The target is a TerB family tellurite resistance protein from a Saprospiraceae bacterium: MSELKYSYNEFLGLLLIYIAHVDMEFTEDEREMIKNKIGQNALEKVLADFENMSDFQAFQAILSYKGVYYPTTEQKEEIMTDIKKLFLSDHDFSTLEKETYHFLLNMM

The starting binder is a nanobody, numbered sequentially along its chain: QVQLQESGGGLVQAGGSLRLSCAVSGITVSNTLMYWYRQAPGKQRELVAIIANEEHKSYADSAKGRFTISRDNTKNTVYLQMDNLKPEDTAVYYCNARYNRVQYWGQGTQVTVSS

Structure prediction before any mutation:
Amino acid sequence: MSELKYSYNEFLGLLLIYIAHVDMEFTEDEREMIKNKIGQNALEKVLADFENMSDFQAFQAILSYKGVYYPTTEQKEEIMTDIKKLFLSDHDFSTLEKETYHFLLNMM
Amino acid sequence: QVQLQESGGGLVQAGGSLRLSCAVSGITVSNTLMYWYRQAPGKQRELVAIIANEEHKSYADSAKGRFTISRDNTKNTVYLQMDNLKPEDTAVYYCNARYNRVQYWGQGTQVTVSS
Repeated sequence: MSELKYSYNEFLGLLLIYIAHVDMEFTEDEREMIKNKIGQNALEKVLADFENMSDFQAFQAILSYKGVYYPTTEQKEEIMTDIKKLFLSDHDFSTLEKETYHFLLNMM
Repeated sequence: QVQLQESGGGLVQAGGSLRLSCAVSGITVSNTLMYWYRQAPGKQRELVAIIANEEHKSYADSAKGRFTISRDNTKNTVYLQMDNLKPEDTAVYYCNARYNRVQYWGQGTQVTVSS
């Protein structure tokens, strides 16, 4: 499995985009929130990359950045705050899709 | 064409063990998030276990310490080893794969645990 060479903002974009697609709907509100957080250029790059990833590849890529971008509890919690802001603006997951979300967060 | 087929269910006395199998075709389990769910009569379907690989597994609280999810990549098969079974484990158990943002389900296998 190839390792992605992402900056922090690109990594955060991948994570947020993955989570936004958990229920198979990527809303314009979610797109705008991510754009405001990471910038338009990073969003466009990561969306293009994401379209060519399987779910498993995206999952592994997110985990591969642990030692670099979220090695500590505090750094992981900062990322969790960004995730919560995205979902407070938009959606509940369906019951079936939230298990993938929780699995990812637990493995991070 | 993706297909999942569960087997290994049956009737077992409390305290006993069963091993469920999920034979998969059309996708490769080593590159897929794989799940076991169960649904008891009158209840919502609930997660039992998830596997991405041997280093990344998760279990529902009700299954921790008693159930083990595993896979055999050469047989393209996922397993659920269930030990110390209890009557509340009685349910239809379903295998599920998440591939290309689509979920695929098996038909389910009945597990019945008598007291």

The site is largely helical. Target F59, L63, F103 and M107 offer a hydrophobic surface to the binder's CDR2, while target L96, E97, E99 and T100 meet residues from CDR1, CDR3 and the framework. CDR3 also reaches target F50, M53 and D55.

All structures here are predicted, and each effect comes from comparing modelled interfaces, with nothing measured. Every candidate is made from, and judged against, the best design so far, called the parent sequence.

We begin with K57V in CDR2, where the lysine only grazes target F103 and M107. The candidate ranks about level with the parent sequence and is set aside. Valine is just as peripheral, so the lysine's length and charge seem to contribute little.

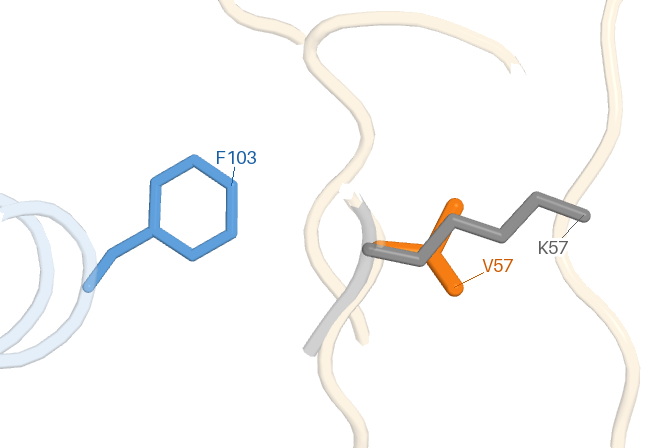
K57V beside target F103, with the old side chain in gray, the new one in orange and the target in blue. Here and below, any dashes link polar atoms that lie close in one sampled model; the discussion ignores those that don't recur across predictions.

Next comes R101Y+Q103Y in CDR3. Binder R101 lies against target F50, hydrogen-bonds to the backbone of F50 and M53, and forms a salt bridge with D55. Binder Q103 hydrogen-bonds to target E97. The pair is computed to be favorable and becomes the parent sequence.

Y101 rests against target M24, F50 and D55, keeping the main-chain hydrogen bond to D55. Binder Y103 covers target L96 and hydrogen-bonds to its backbone and to T100, while binder L33 gains contact with target F56 and F103. Tyrosine can bury nonpolar surface and still satisfy polar partners, which plausibly outweighs the lost salt bridge. The two swaps share the credit.

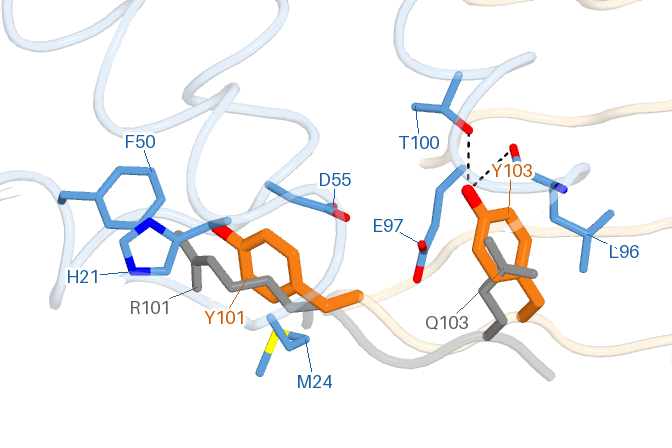
R101Y+Q103Y among target M24, F50, D55, L96, E97 and T100.

S58G removes a small CDR2 side chain that sits against target F103. This candidate ranks far worse. Glycine hardly reaches the ring, and CDR3 suffers too: binder Y101 loses its main-chain bond to target D55, and binder Y103 its bond to the L96 backbone. Lost packing and a more flexible backbone may together shift how the whole nanobody sits.

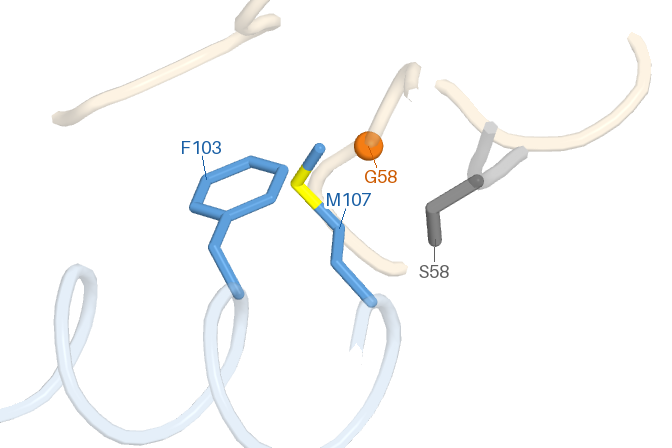
S58G near target F103 and M107.

In I50L+Y103L, the CDR2 isoleucine being replaced touches target F103, and the tyrosine is the one engaging target L96 and T100. The combination is computed to be strongly unfavorable. The model cannot place the binder reliably, leaving no contacts to interpret. Leucine branches differently from isoleucine and lacks tyrosine's hydroxyl, so either swap could be responsible.

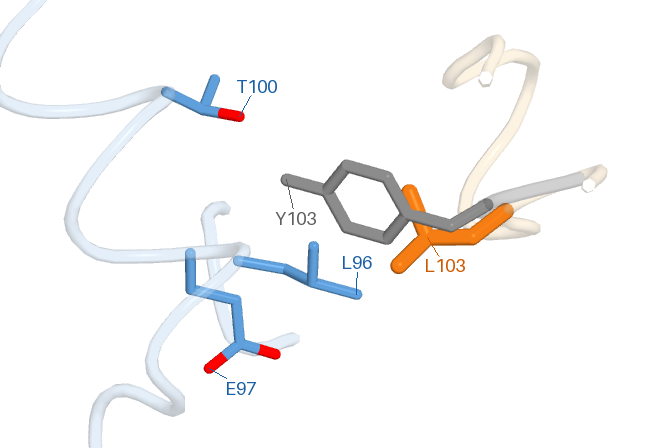
Y103L laid onto the parent's pose, with target L96, E97 and T100.

Now consider A52F+Y103E. Binder A52, in CDR2, contacts target F103, and binder Y103 again starts from its hold on target L96 and T100. The result ranks worse. F52 spreads across target F56, F59, Q60, L63 and F103, but the glutamate keeps only the L96 contact, without the hydrogen bonds. Binder L33 also leaves target F56, and binder W105 leaves L96. A carboxylate near target E97 may cost more than the new ring gains, or the ring itself may crowd its neighbors.

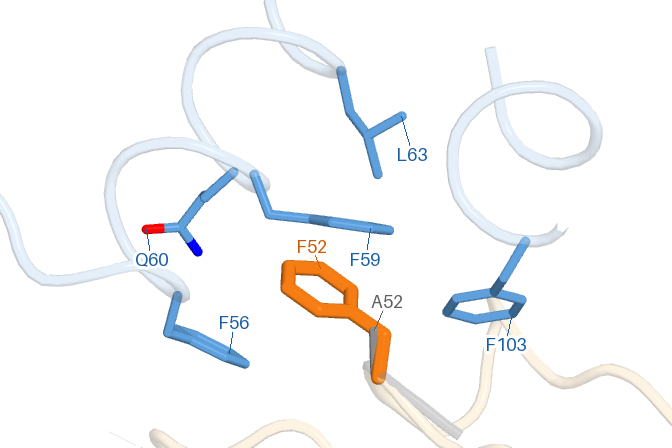
A52F with target F56, F59, Q60, L63 and F103.

N100R alters a CDR3 asparagine at the fringe of target S54 and D55. Against the parent sequence, it ranks worse. A positive charge near an aspartate looks attractive, yet R100 bonds to D55 through its main chain and forms no salt bridge. Binder R98 gains contacts with target H21 and D55, while binder Y103 loses its bond to the L96 backbone. The loop may be adjusting to a side chain that finds no partner.

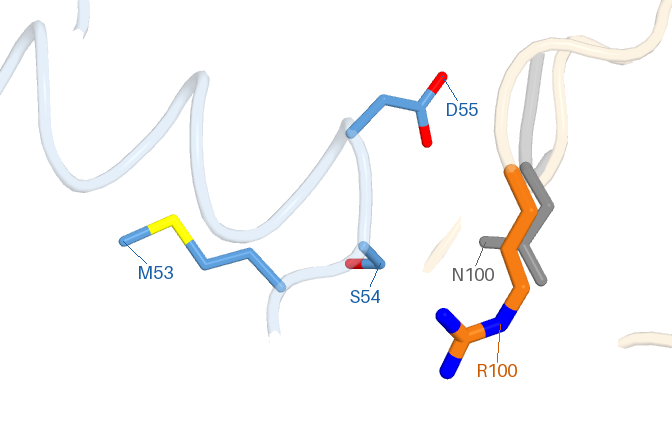
N100R beside target M53, S54 and D55.

The candidate N53I+R98K changes a CDR2 asparagine that brushes target Q60, and a CDR3 arginine that pairs with target D55 and leans on T100. It is computed to be highly unfavorable, and no dependable binding geometry emerges. Lysine keeps the charge but lacks arginine's flat, many-donor guanidinium group. That is a plausible cause, although N53I cannot be cleared.

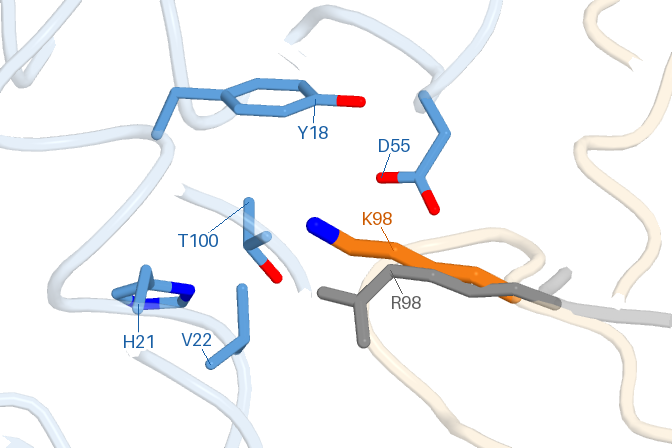
R98K with target Y18, H21, V22, D55 and T100.

N31E+N100W involves two lightly engaged asparagines: binder N31, in CDR1, is at the edge of target F56, and binder N100 skims target S54 and D55. This pair ranks better, and both swaps are carried forward.

E31 stays marginal. W100 lies along target N52, M53 and S54 and makes a main-chain bond to D55, while neighboring Y101 gains contact with target S54 and a bond to the M53 backbone. Arginine made the same D55 bond without benefit, so the broad indole surface is the likelier explanation, though W100 is never tested alone.

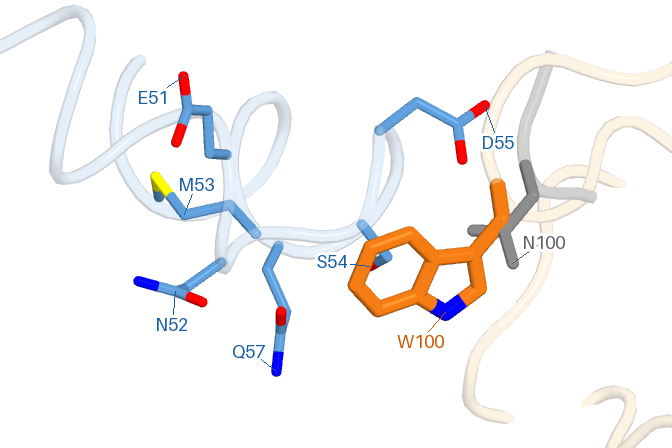
N100W along target N52, M53, S54 and D55.

I50K puts a charged side chain where binder isoleucine meets target F103. The swap ranks much worse, and the predicted docking becomes uncertain. Although target E99 is nearby, the lysine probably pays heavily for shedding water in a position suited to nonpolar packing.

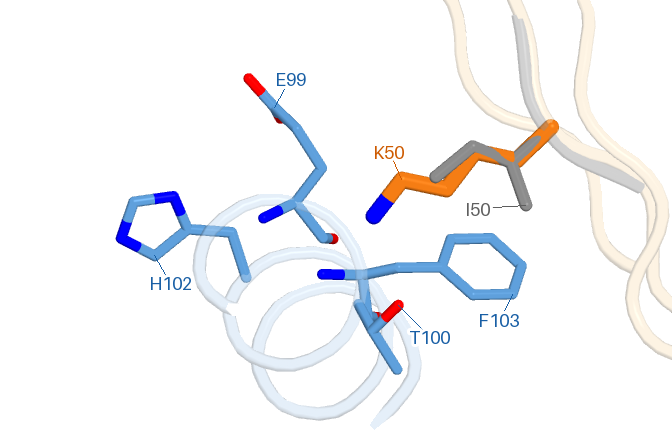
I50K laid onto the parent's pose, with target E99, T100, H102 and F103.

Y101N+Y103I replaces both of the target-bound CDR3 tyrosines. The first contacts target F50, S54 and D55 and bonds to the backbone of M53 and D55; the second engages target L96 and T100. The change is computed to be very unfavorable, with no trustworthy placement of the binder. Asparagine offers polarity with little surface, and isoleucine offers surface without side-chain hydrogen bonding, so presumably neither does a tyrosine's whole job.

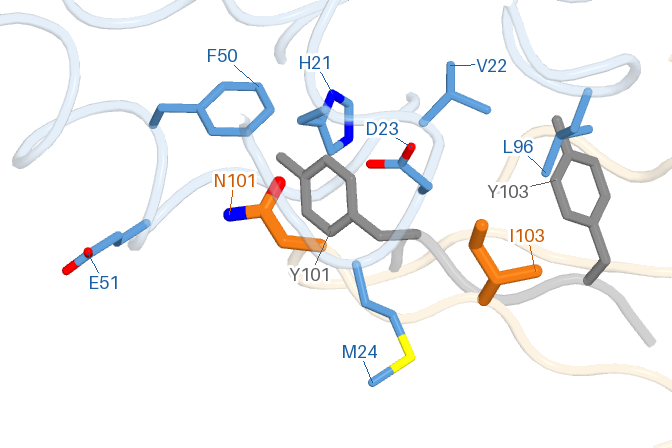
Y101N+Y103I near target H21, V22, M24, F50 and L96.

With K57G+Y103L, the swaps fall on the binder lysine at the margin of target F103 and M107 and on the tyrosine over target L96 and T100. The candidate ranks far worse. G57 only skirts M107, and the leucine finds no consistent partner. Binder Y35 loses its bond to target T100, and binder H56 parts from target L63. Since valine is tolerated at binder position 57, suspicion falls on the missing tyrosine, but glycine could also loosen CDR2.

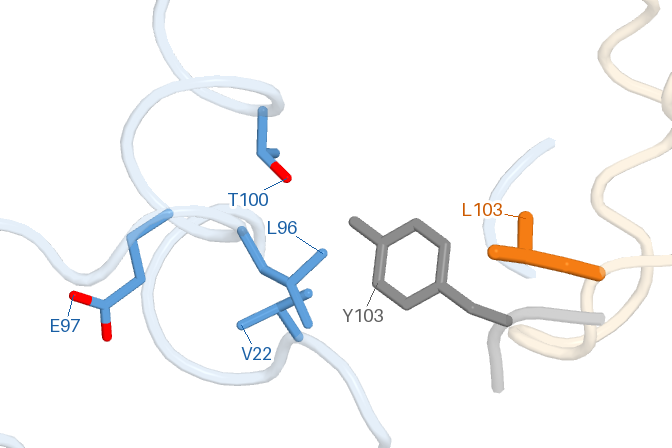
Y103L with target V22, L96, E97 and T100.

L33F concerns a CDR1 leucine in contact with target F56, F59 and F103. It is computed to be favorable and joins the parent sequence. F33 keeps those partners and extends to target D55, while binder A52 gains contact with target F56. This is a single swap, so the credit is clear. The larger, flat ring likely fills the space among the target's aromatic side chains more completely.

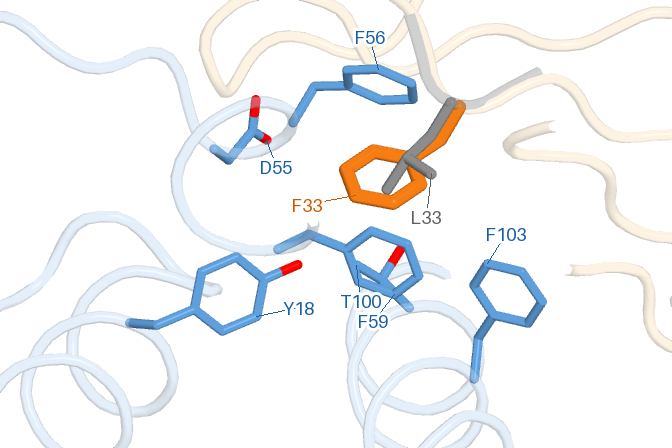
L33F among target D55, F56, F59 and F103.

S30W+Y99H takes a CDR1 serine that scarcely meets target F56 and a CDR3 tyrosine that scarcely meets target D55. Together the swaps rank far worse. W30 remains peripheral and H99 settles against target S54, but binder W100 loses target M53, and binder Y101 loses F50 and its bond to the M53 backbone. Binder Y99 may support the loop's shape despite making little contact itself.

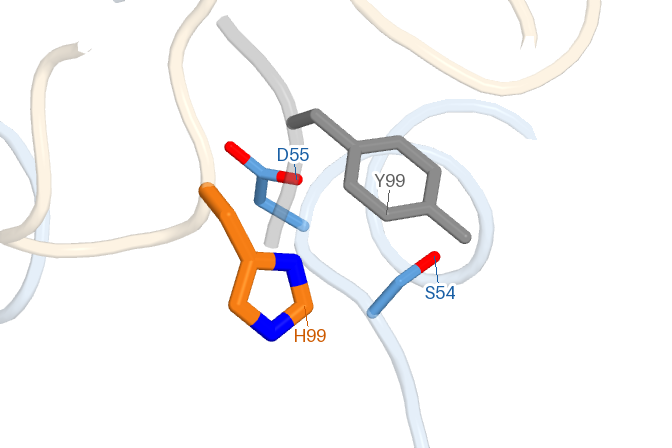
Y99H beside target S54 and D55.

V29I+S30W pairs the same swap at binder S30, on the fringe of target F56, with one at a CDR1 valine that has no stable target contact. The effect is computed to be about neutral, and the parent sequence stays. Neither new side chain engages the target any further. Because W30 is tolerated here, Y99H becomes the likelier cause of the previous loss.

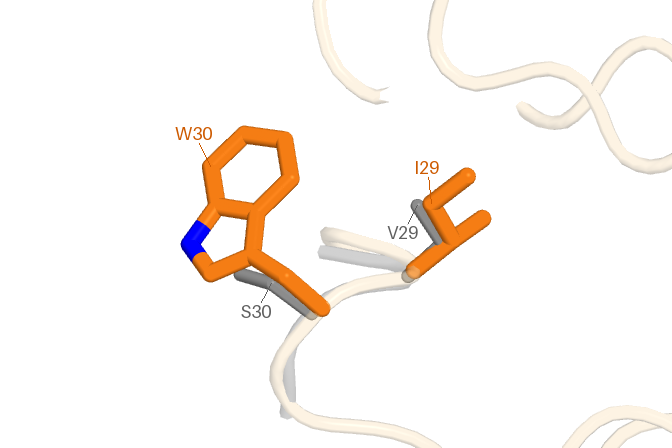
V29I+S30W, with no target residue close enough to be drawn.

In S30D+Y103D, aspartates replace the serine near target F56 and the tyrosine that covers target L96 and bonds to its backbone and to T100. This candidate ranks worse. D30 is as marginal as serine, and D103 makes no lasting contact. Binder W105 also loses target L96, and binder Y101 loses M24. A short, acidic side chain seems a poor match for a leucine flanked by glutamate.

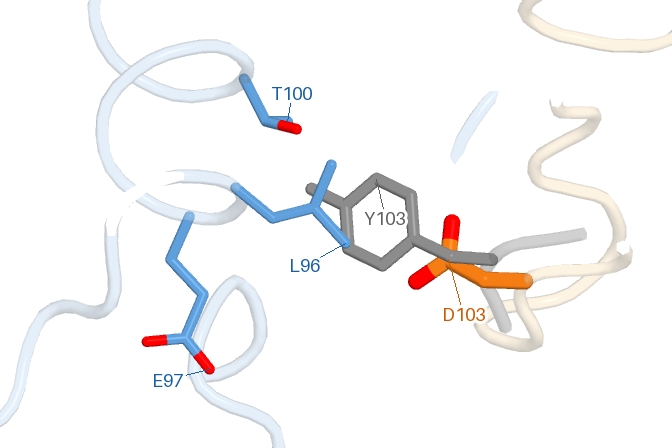
Y103D with target L96, E97 and T100.

Y35N+Y101F changes the CDR1 tyrosine that hydrogen-bonds to target T100, and the CDR3 tyrosine that lies against target M24, F50, S54 and D55 while bonding to the backbone of M53 and D55. The pair is computed to be strongly unfavorable.

N35 no longer holds the target. F101 preserves the packing and its own main-chain bond to D55, but lacks the hydroxyl for the other bonds. In the framework, Y37 and L47 lose target L96 and E99, and new contacts from CDR2 to target M107 do not compensate. Both tyrosines may help position the binder, though their contributions cannot be separated.

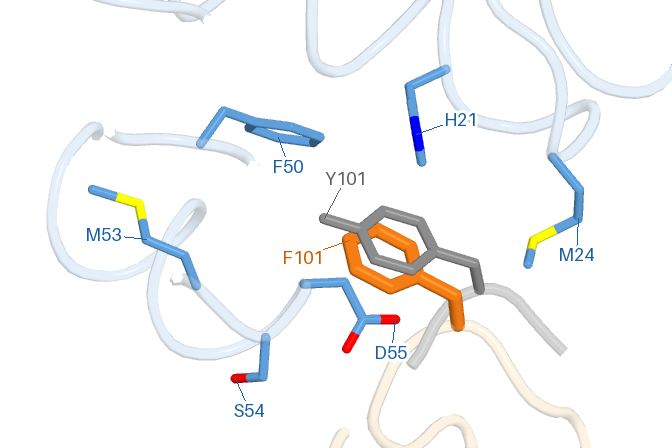
Y101F with target M24, F50, M53, S54 and D55.

The best design overall is N31E+L33F+N100W+R101Y+Q103Y, which ranks far better than the start and has a confidently predicted interface: QVQLQESGGGLVQAGGSLRLSCAVSGITVSETFMYWYRQAPGKQRELVAIIANEEHKSYADSAKGRFTISRDNTKNTVYLQMDNLKPEDTAVYYCNARYWYVYYWGQGTQVTVSS

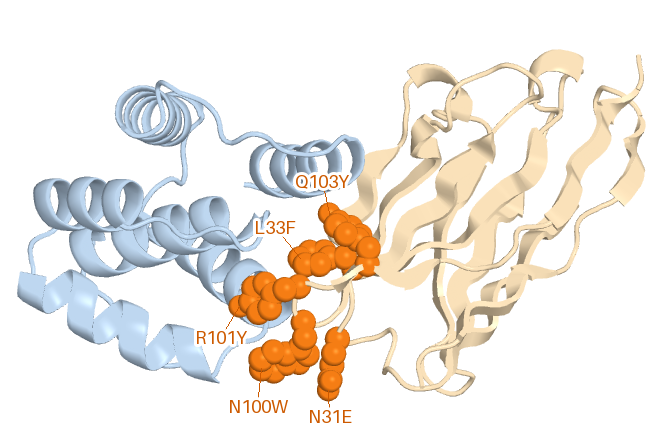
The final complex, with the target in pale blue, the binder in pale orange and the changed side chains as orange spheres.

For this target, the predictions favor aromatic side chains matched to their surroundings. The hydrophobic patch of target F56, F59 and F103 suits phenylalanine at binder position 33, with I50, A52 and S58 around it and binder H56 against target L63 and M107. The target stretch from M53 to D55 suits binder W100 and Y101, with R98 supplying a salt bridge to D55. Target L96 and T100 suit binder Y103 and Y35, whose hydroxyls can hydrogen-bond, backed by framework Y37 and W105.

The predictions disfavor lysine at binder position 50, glycine at 58 and arginine at 100. Every candidate that gives up binder Y103, Y101, Y35, Y99 or R98 also ranks worse, although always with a second swap present, so these residues are best kept. Binder positions 29, 30 and 57 tolerate some changes but show no predicted gain. Added bulk appears to help where it lies against the target and leaves the neighboring contacts intact.